Interviewer: What chemical problem does this site pose?

Designer: It is a mixed surface. The target, the N-terminal region of a DNA circularisation protein from Oscillospiraceae, offers strands with backbone groups open to pairing, several positive side chains, greasy patches and polar loops. A binder has to satisfy all of these at once. Both the structures and the outcomes we discuss are computed, not measured, so real binding remains unknown.

Interviewer: Here are the sequences we start from.
Target: MANTMQFNGFAFRYNPRKIEIGYSKTVKIIDMPFSAPIIQELGVRPRVIKGEGELFGADCIAQFERLQAEFLRNGSGRLLSPLCPPMYAFFTALKVIGEAGPLLLRYAFEFVEDKEAETSMNTQYAVVNGRAVMPS
Starting binder, a 77-residue minibinder: VISIDFEEEFRKRLEGLSKEERIRYFKKLIRRARERGSPELRRIVRNYEERGADYTTFERLAFVLFNVYWSRRLRAQ

The two are predicted to dock like this:
Amino acid sequence: MANTMQFNGFAFRYNPRKIEIGYSKTVKIIDMPFSAPIIQELGVRPRVIKGEGELFGADCIAQFERLQAEFLRNGSGRLLSPLCPPMYAFFTALKVIGEAGPLLLRYAFEFVEDKEAETSMNTQYAVVNGRAVMPS
Amino acid sequence: VISIDFEEEFRKRLEGLSKEERIRYFKKLIRRARERGSPELRRIVRNYEERGADYTTFERLAFVLFNVYWSRRLRAQ
Repeated sequence: MANTMQFNGFAFRYNPRKIEIGYSKTVKIIDMPFSAPIIQELGVRPRVIKGEGELFGADCIAQFERLQAEFLRNGSGRLLSPLCPPMYAFFTALKVIGEAGPLLLRYAFEFVEDKEAETSMNTQYAVVNGRAVMPS
Repeated sequence: VISIDFEEEFRKRLEGLSKEERIRYFKKLIRRARERGSPELRRIVRNYEERGADYTTFERLAFVLFNVYWSRRLRAQ
């Protein structure tokens, strides 16, 4: 796991304020006359990594432009995050939420796991939320 | 869903602190960044000091420094 989120050549100077990993399955629901529906599991979907945060500094627009350049690149890239082991992921969404001040640009993003690039089905979760401790 | 919310953790750290106590804490974060921060982090602090700032910008700088520090602790097992 990485301390700070990074995608390809772009390293966040500090982590997004919120990062989450979503898991889902695809199912098919078949309605039946006079009986309960049948549910078919079609598979586990690629993980979706979402987040939001801000870029801070006088160069926040330049920072965003570098992030946007990675969004515009074709194909998947190497995603490092504090929540999970490194993976290849498509950068599928990027938006500006607005400026909150002269040194601040707010953003949101979405990455989708590139399961084709995985070398193994052996995926591990390393840490739960409660393991991170602020020094006091 | 597995998530991290750094801003929520910052708010928890400030919980129960007066405005004066918060200011002292923010100054501590800035002092730490000057003494032990990366070159990039020191540049951010310097830019803040050269340009002047209102309280809101001061608090957001403190959050940036908090986020960096707490992120390093995520790897301390």

Interviewer: The first step pairs F6T with I44F. What do the old residues touch?

Designer: Binder Phe6, at the start of helix 1, lies against target Asn15 and Arg17 and shares a backbone-backbone hydrogen bond with Arg17. Ile44, in helix 3, packs against target Phe56. The pair comes out behind in the prediction, so the template stays as it is. The model gives no reliable placement for either new side chain. Thr6 is smaller and lacks an aromatic ring, which may cost cover over Arg17, but the two effects can't be separated.

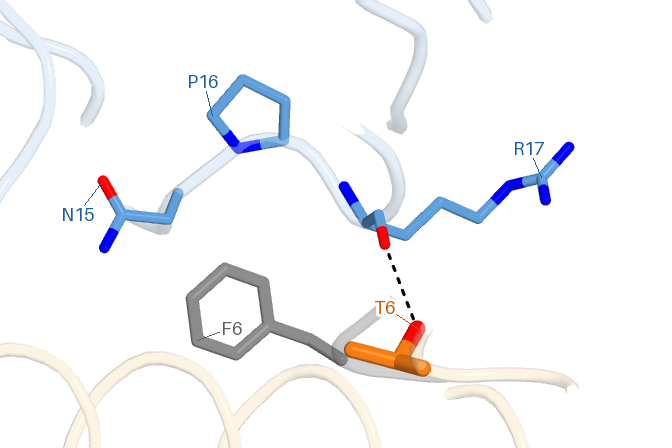
Close-up of F6T, with the old side chain gray, the new one orange and target residues Asn15, Pro16 and Arg17 blue. Only one of the repeated predictions is pictured each time, with dashes for its possible hydrogen bonds; the text follows the consensus of the predictions, so the two can differ.

Interviewer: Next come E7D in helix 1 and T57L in helix 4.

Designer: Glu7 forms a salt bridge with target Arg17, while Thr57 only grazes Phe56 and Leu103. This double substitution is a better predicted binder, and both changes enter the template. Asp7 now has only marginal contact with Arg17, but Leu57 packs against Leu103. Binder Asn47 also gains contact with Ala58, including a side-chain hydrogen bond to its backbone. The greasy Leu57 probably suits Leu103 better than Thr did, though E7D is not tested separately.

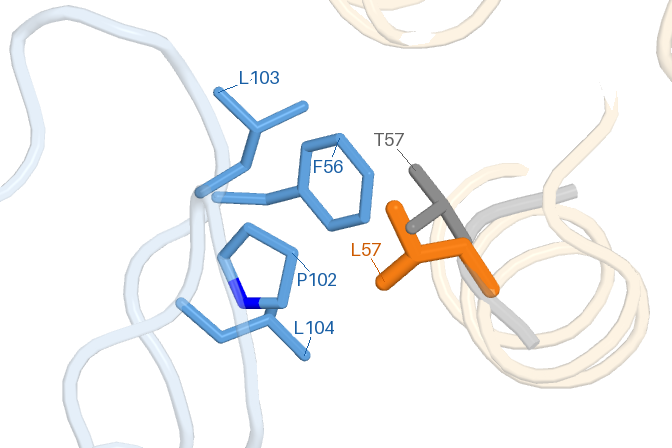
Close-up of T57L beside target residues Phe56, Pro102, Leu103 and Leu104.

Interviewer: V64I adds one carbon in helix 4. What is Val64 doing?

Designer: It packs against target Tyr14 and Phe56. With Ile there, the design comes out behind, so Val64 stays. Ile64 keeps both contacts, but Asn47 loses its contacts with Ala58, and Val1 its packing on Leu83. The extra bulk may shift the binder slightly; that is an inference.

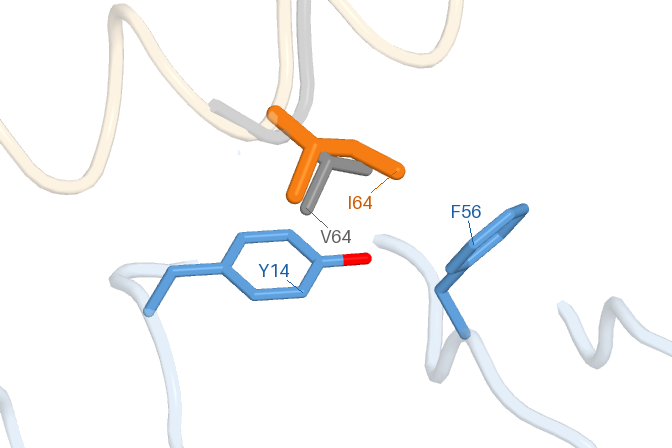
Close-up of V64I against target residues Tyr14 and Phe56.

Interviewer: Then F63Y and S71H, both in helix 4?

Designer: Phe63 packs on target Arg17, and Ser71 hydrogen-bonds to Asn15. Together the substitutions make a far poorer predicted binder, and neither is kept. No dependable new contacts can be read. His71 is much larger than Ser and may crowd Asn15, but F63Y could share the blame.

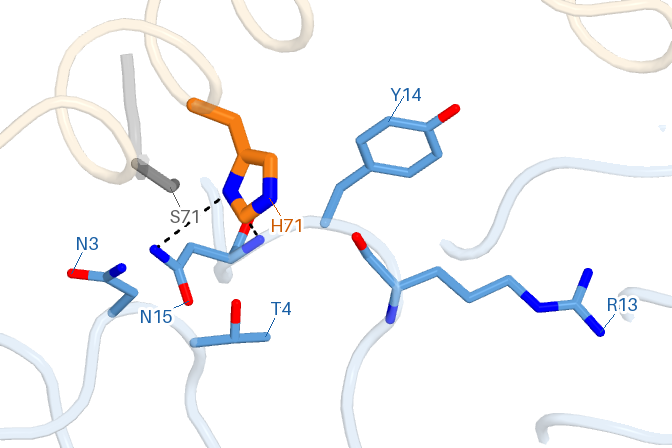
Close-up of S71H near target residues Asn3, Thr4, Arg13, Tyr14 and Asn15.

Interviewer: What about D5E in strand 1 with E40N in helix 3?

Designer: In the template, Asp5 lightly touches target Arg17 and Lys18, and Glu40 does the same to Arg13. The prediction puts this pair far behind, leaving the template unchanged. The new interface isn't resolved with confidence. E40N removes a negative charge near Arg13, a plausible cost, whereas D5E keeps its charge and only lengthens the side chain. Their shares remain unknown.

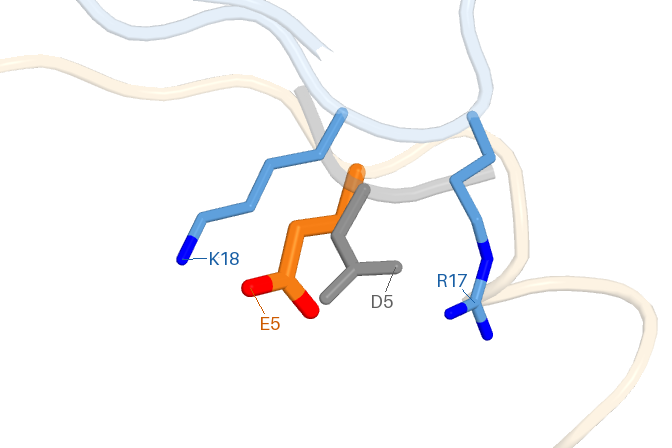
Close-up of D5E facing target residues Arg17 and Lys18.

Interviewer: S3F swaps a small polar residue for a large aromatic one. What does Ser3 face?

Designer: It sits in strand 1 against target Glu20. Phe3 leaves the design far behind in the prediction, so Ser3 remains. The model finds no convincing arrangement for the ring. A bulky, greasy side chain is likely a poor neighbour for charged Glu20.

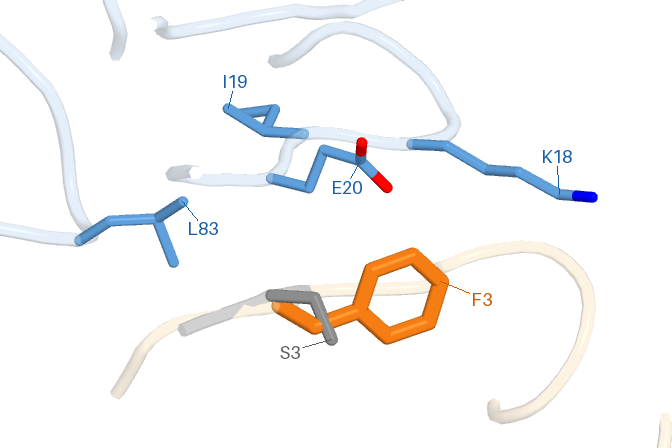
Close-up of S3F near target residues Lys18, Ile19, Glu20 and Leu83.

Interviewer: Now L57V, which trims the newer Leu57. Does it still have the same partner?

Designer: Yes, Leu57 packs on target Leu103. Shortening it to Val gives a far poorer predicted binder, and Leu57 stays. The pose is too uncertain to show what Val57 touches. Val is still greasy but smaller, so it may fill the space beside Leu103 less well.

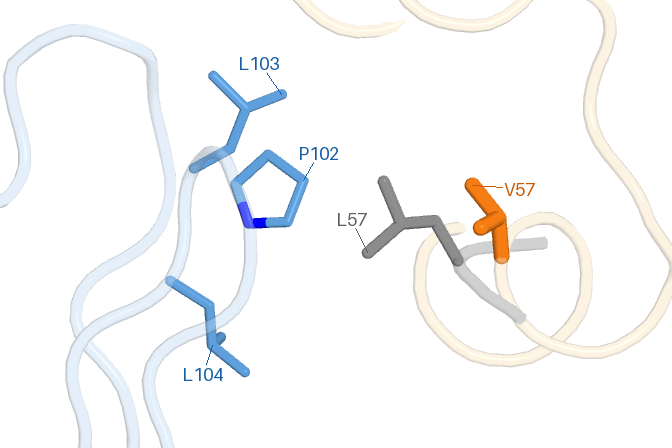
Close-up of L57V beside target residues Pro102, Leu103 and Leu104.

Interviewer: And L57F, going larger at the same position?

Designer: The starting contact is again Leu57 on Leu103. Phe57 comes out behind, though not as badly as Val57, and is not carried forward. It still packs on Leu103, but Asn47 loses both its packing and its hydrogen bond at Ala58. The ring's size may disturb that neighbouring contact.

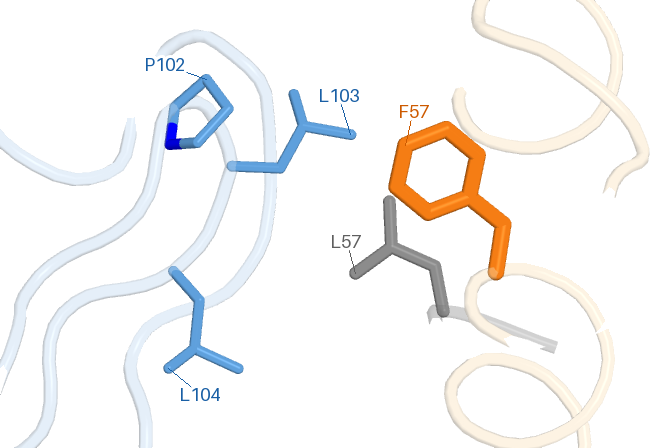
Close-up of L57F beside target residues Pro102, Leu103 and Leu104.

Interviewer: The next step combines F6Y and L57T.

Designer: Phe6 packs on target Asn15 and Arg17 and holds its backbone pairing with Arg17; Leu57 covers Leu103. The combination falls far behind in the prediction, so both old residues stay. Neither new side chain has a trustworthy position. L57T gives up greasy surface near Leu103, a likely cost, but the effect of Tyr6's added hydroxyl can't be isolated.

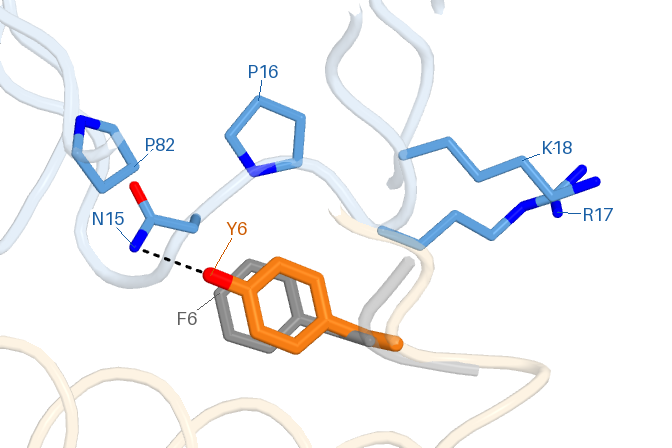
Close-up of F6Y near target residues Asn15, Pro16, Arg17, Lys18 and Pro82.

Interviewer: V64M and N67V both alter helix 4. What is at stake?

Designer: Val64 packs on target Tyr14 and Phe56. Asn67 packs on Asn15, and its side chain hydrogen-bonds to that residue's backbone. With both replaced, the design is a far poorer predicted binder; the template holds. New contacts can't be assigned. Val67 has no side-chain group able to make that hydrogen bond, which probably hurts, though V64M may contribute.

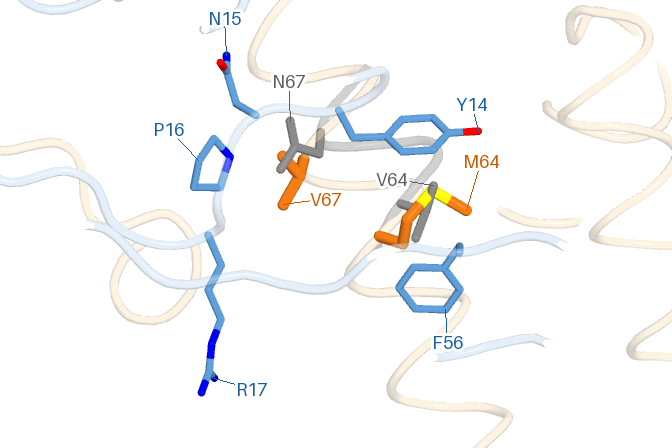
Close-up of N67V and V64M near target residues Tyr14, Asn15, Pro16, Arg17 and Phe56.

Interviewer: R72N removes a positive charge near the end of helix 4. Does Arg72 do much?

Designer: It makes only slight contact with target Asn3. Even so, the Asn72 version comes out behind, and Arg72 is retained. Asn72 touches Asn3 just as lightly, so the contacts don't explain the result.

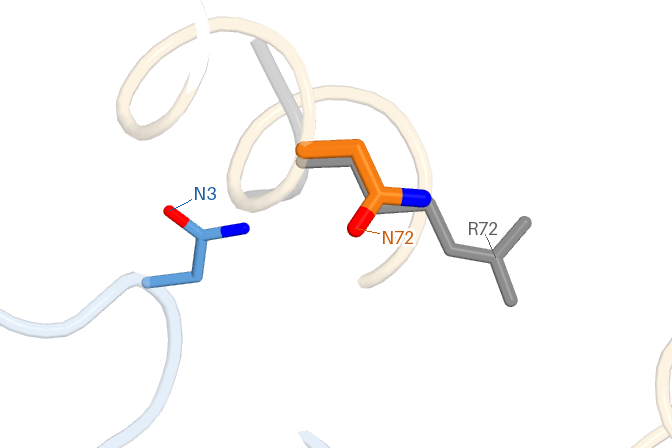
Close-up of R72N near target residue Asn3.

Interviewer: N47D exchanges an amide for an acid in helix 3. What would it disturb?

Designer: Asn47 packs on target Ala58 and hydrogen-bonds to its backbone. Asp47 comes out ahead in the prediction and joins the template. It keeps that hydrogen bond and packs on Gly57 as well as Ala58, although it sits near the like charge of Asp59 and Val1 loses its packing on Leu83. The fuller loop contact may outweigh those costs.

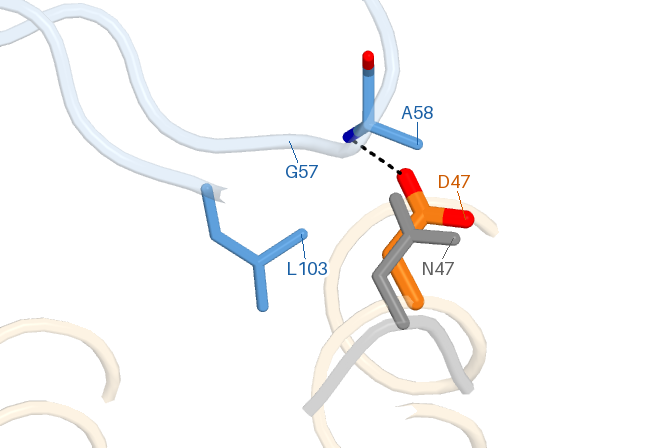
Close-up of N47D beside target residues Gly57, Ala58 and Leu103.

Interviewer: Now I4D and D47F, one in strand 1 and one in helix 3.

Designer: Ile4 packs on target Pro82 and Leu83 and pairs backbone to backbone with Ile19. Asp47 holds the Gly57 and Ala58 loop. Changing both sends the design far behind, and neither is adopted. The predicted pose is unreliable. Asp4 would set a charge against a greasy patch, while Phe47 can't keep the side-chain hydrogen bond; either could be responsible.

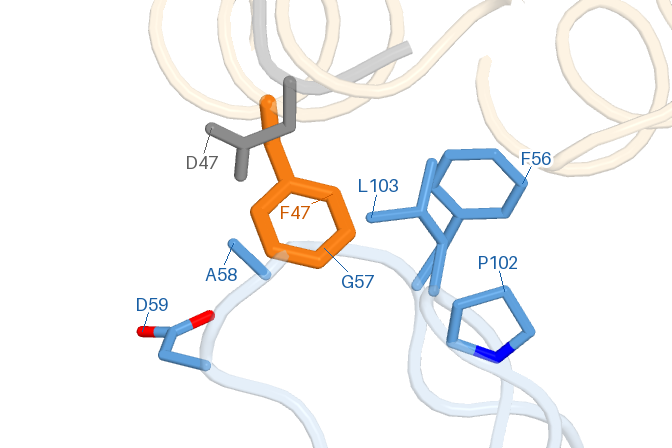
Close-up of D47F, laid onto the earlier design's pose, with target residues Phe56, Gly57, Ala58, Asp59, Pro102 and Leu103.

Interviewer: L61Y comes with F63D. Might an acid suit Arg17?

Designer: On charge alone, it might. Leu61 packs on target Phe56, and Phe63 on Arg17. Yet this is a far poorer predicted binder, and the template is unchanged. No settled contact appears for Tyr61 or Asp63. Losing Phe63's broad greasy surface may cost more than the new charge returns, but L61Y confounds the comparison.

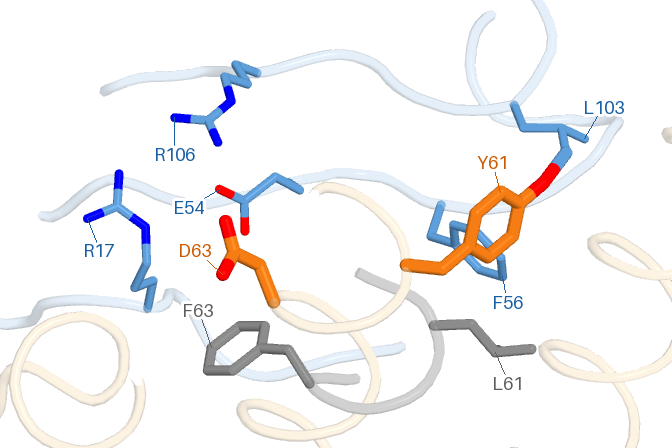
Close-up of L61Y and F63D near target residues Arg17, Glu54, Phe56, Leu103 and Arg106.

Interviewer: What of D5Y with N67Q?

Designer: Asp5 now packs on target Lys18, and Asn67 still hydrogen-bonds to the backbone of Asn15. The paired change lands far behind in the prediction, so both residues stay. The model can't place the replacements firmly. D5Y removes a negative charge beside Lys18; N67Q keeps the amide but lengthens its reach. Either may matter.

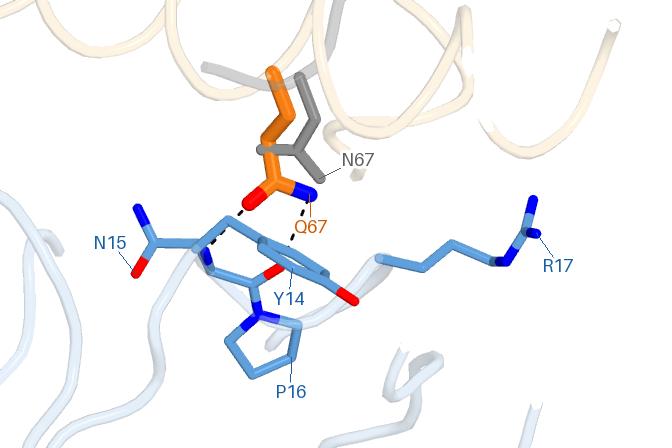
Close-up of N67Q near target residues Tyr14, Asn15, Pro16 and Arg17.

Interviewer: L57G strips position 57 to almost nothing. What is there to lose?

Designer: Leu57 now packs on both Phe56 and Leu103 of the target. Gly57 makes a far poorer predicted binder and is left behind. It has no lasting target contact, and binder Tyr48 and Leu61 also lose their packing on Phe56, while Asn67 gains contact with Tyr14. The missing greasy side chain is the likely reason.

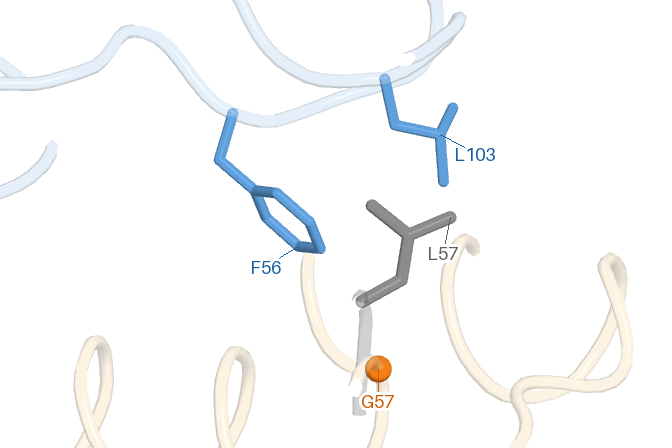
Close-up of L57G beside target residues Phe56 and Leu103.

Interviewer: I2N is joined by V64I, which returns on a changed template.

Designer: Ile2 pairs backbone to backbone with target Ile21 and packs on Tyr23; Val64 packs on Tyr14 and Phe56. This time the pair comes out ahead, and both substitutions are carried forward. Asn2 keeps the backbone pairing but loses Tyr23, and Ile64 keeps both its contacts. Glu40 gains a salt bridge with Arg13, while Arg60 loses packing on Phe56 and Asn67 on Asn15. The new charge pairing may help, but the gain can't be assigned to either substitution.

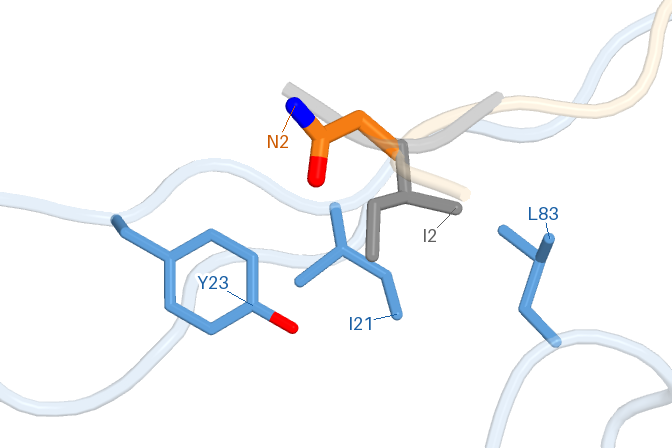
Close-up of I2N near target residues Ile21, Tyr23 and Leu83.

Interviewer: And R51E with Q77D?

Designer: Arg51, in helix 3, packs on target Pro102 and Leu103; Gln77, at the chain end, has no steady contact. The two acids put the design far behind, and the template keeps Arg51 and Gln77. Glu51 still packs on the same residues and Asp77 touches nothing steadily, so the contacts don't account for the drop.

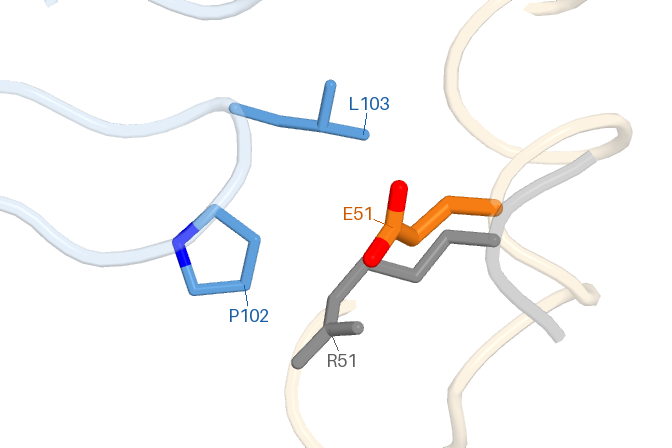
Close-up of R51E beside target residues Pro102 and Leu103.

Interviewer: Which design stands at the end?

Designer: The template carrying I2N, E7D, N47D, T57L and V64I. It is a far better predicted binder than the starting design, with a confidently modelled interface.
Final binder: VNSIDFDEEFRKRLEGLSKEERIRYFKKLIRRARERGSPELRRIVRDYEERGADYTLFERLAFILFNVYWSRRLRAQ

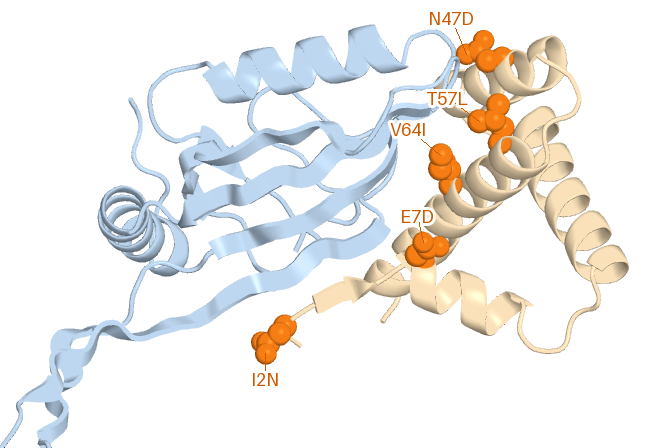
The whole final complex, with the target pale blue, the binder pale orange and the side chains changed from the start shown as orange spheres.

Interviewer: So what does this target want from a binder?

Designer: The predictions favor Leu at 57, against Phe56 and Leu103: Val, Phe and Gly each do worse alone. At 47 they favor Asp over Asn, holding the Gly57 and Ala58 loop. Ser3 should stay small and polar beside Glu20, since Phe fails there alone.

Other lessons are less certain because substitutions came together. Strand 1 seems to want its backbone pairing, a greasy Ile4 over Pro82 and Leu83, and Asp5 near Lys18. Phe6 and Phe63 look worth keeping over Arg17, as does Asn67 at the Asn15 backbone. Glu40 offers a fitting negative charge for Arg13. Position 64 depends on context: Ile is behind alone on an earlier template, yet ahead alongside I2N on a later one.

What the predictions advise against is trimming or overfilling position 57, or setting a bulky ring against Glu20. They also favor leaving Arg72 alone, and being wary of acids at 51 and 77, even though the contacts don't say why.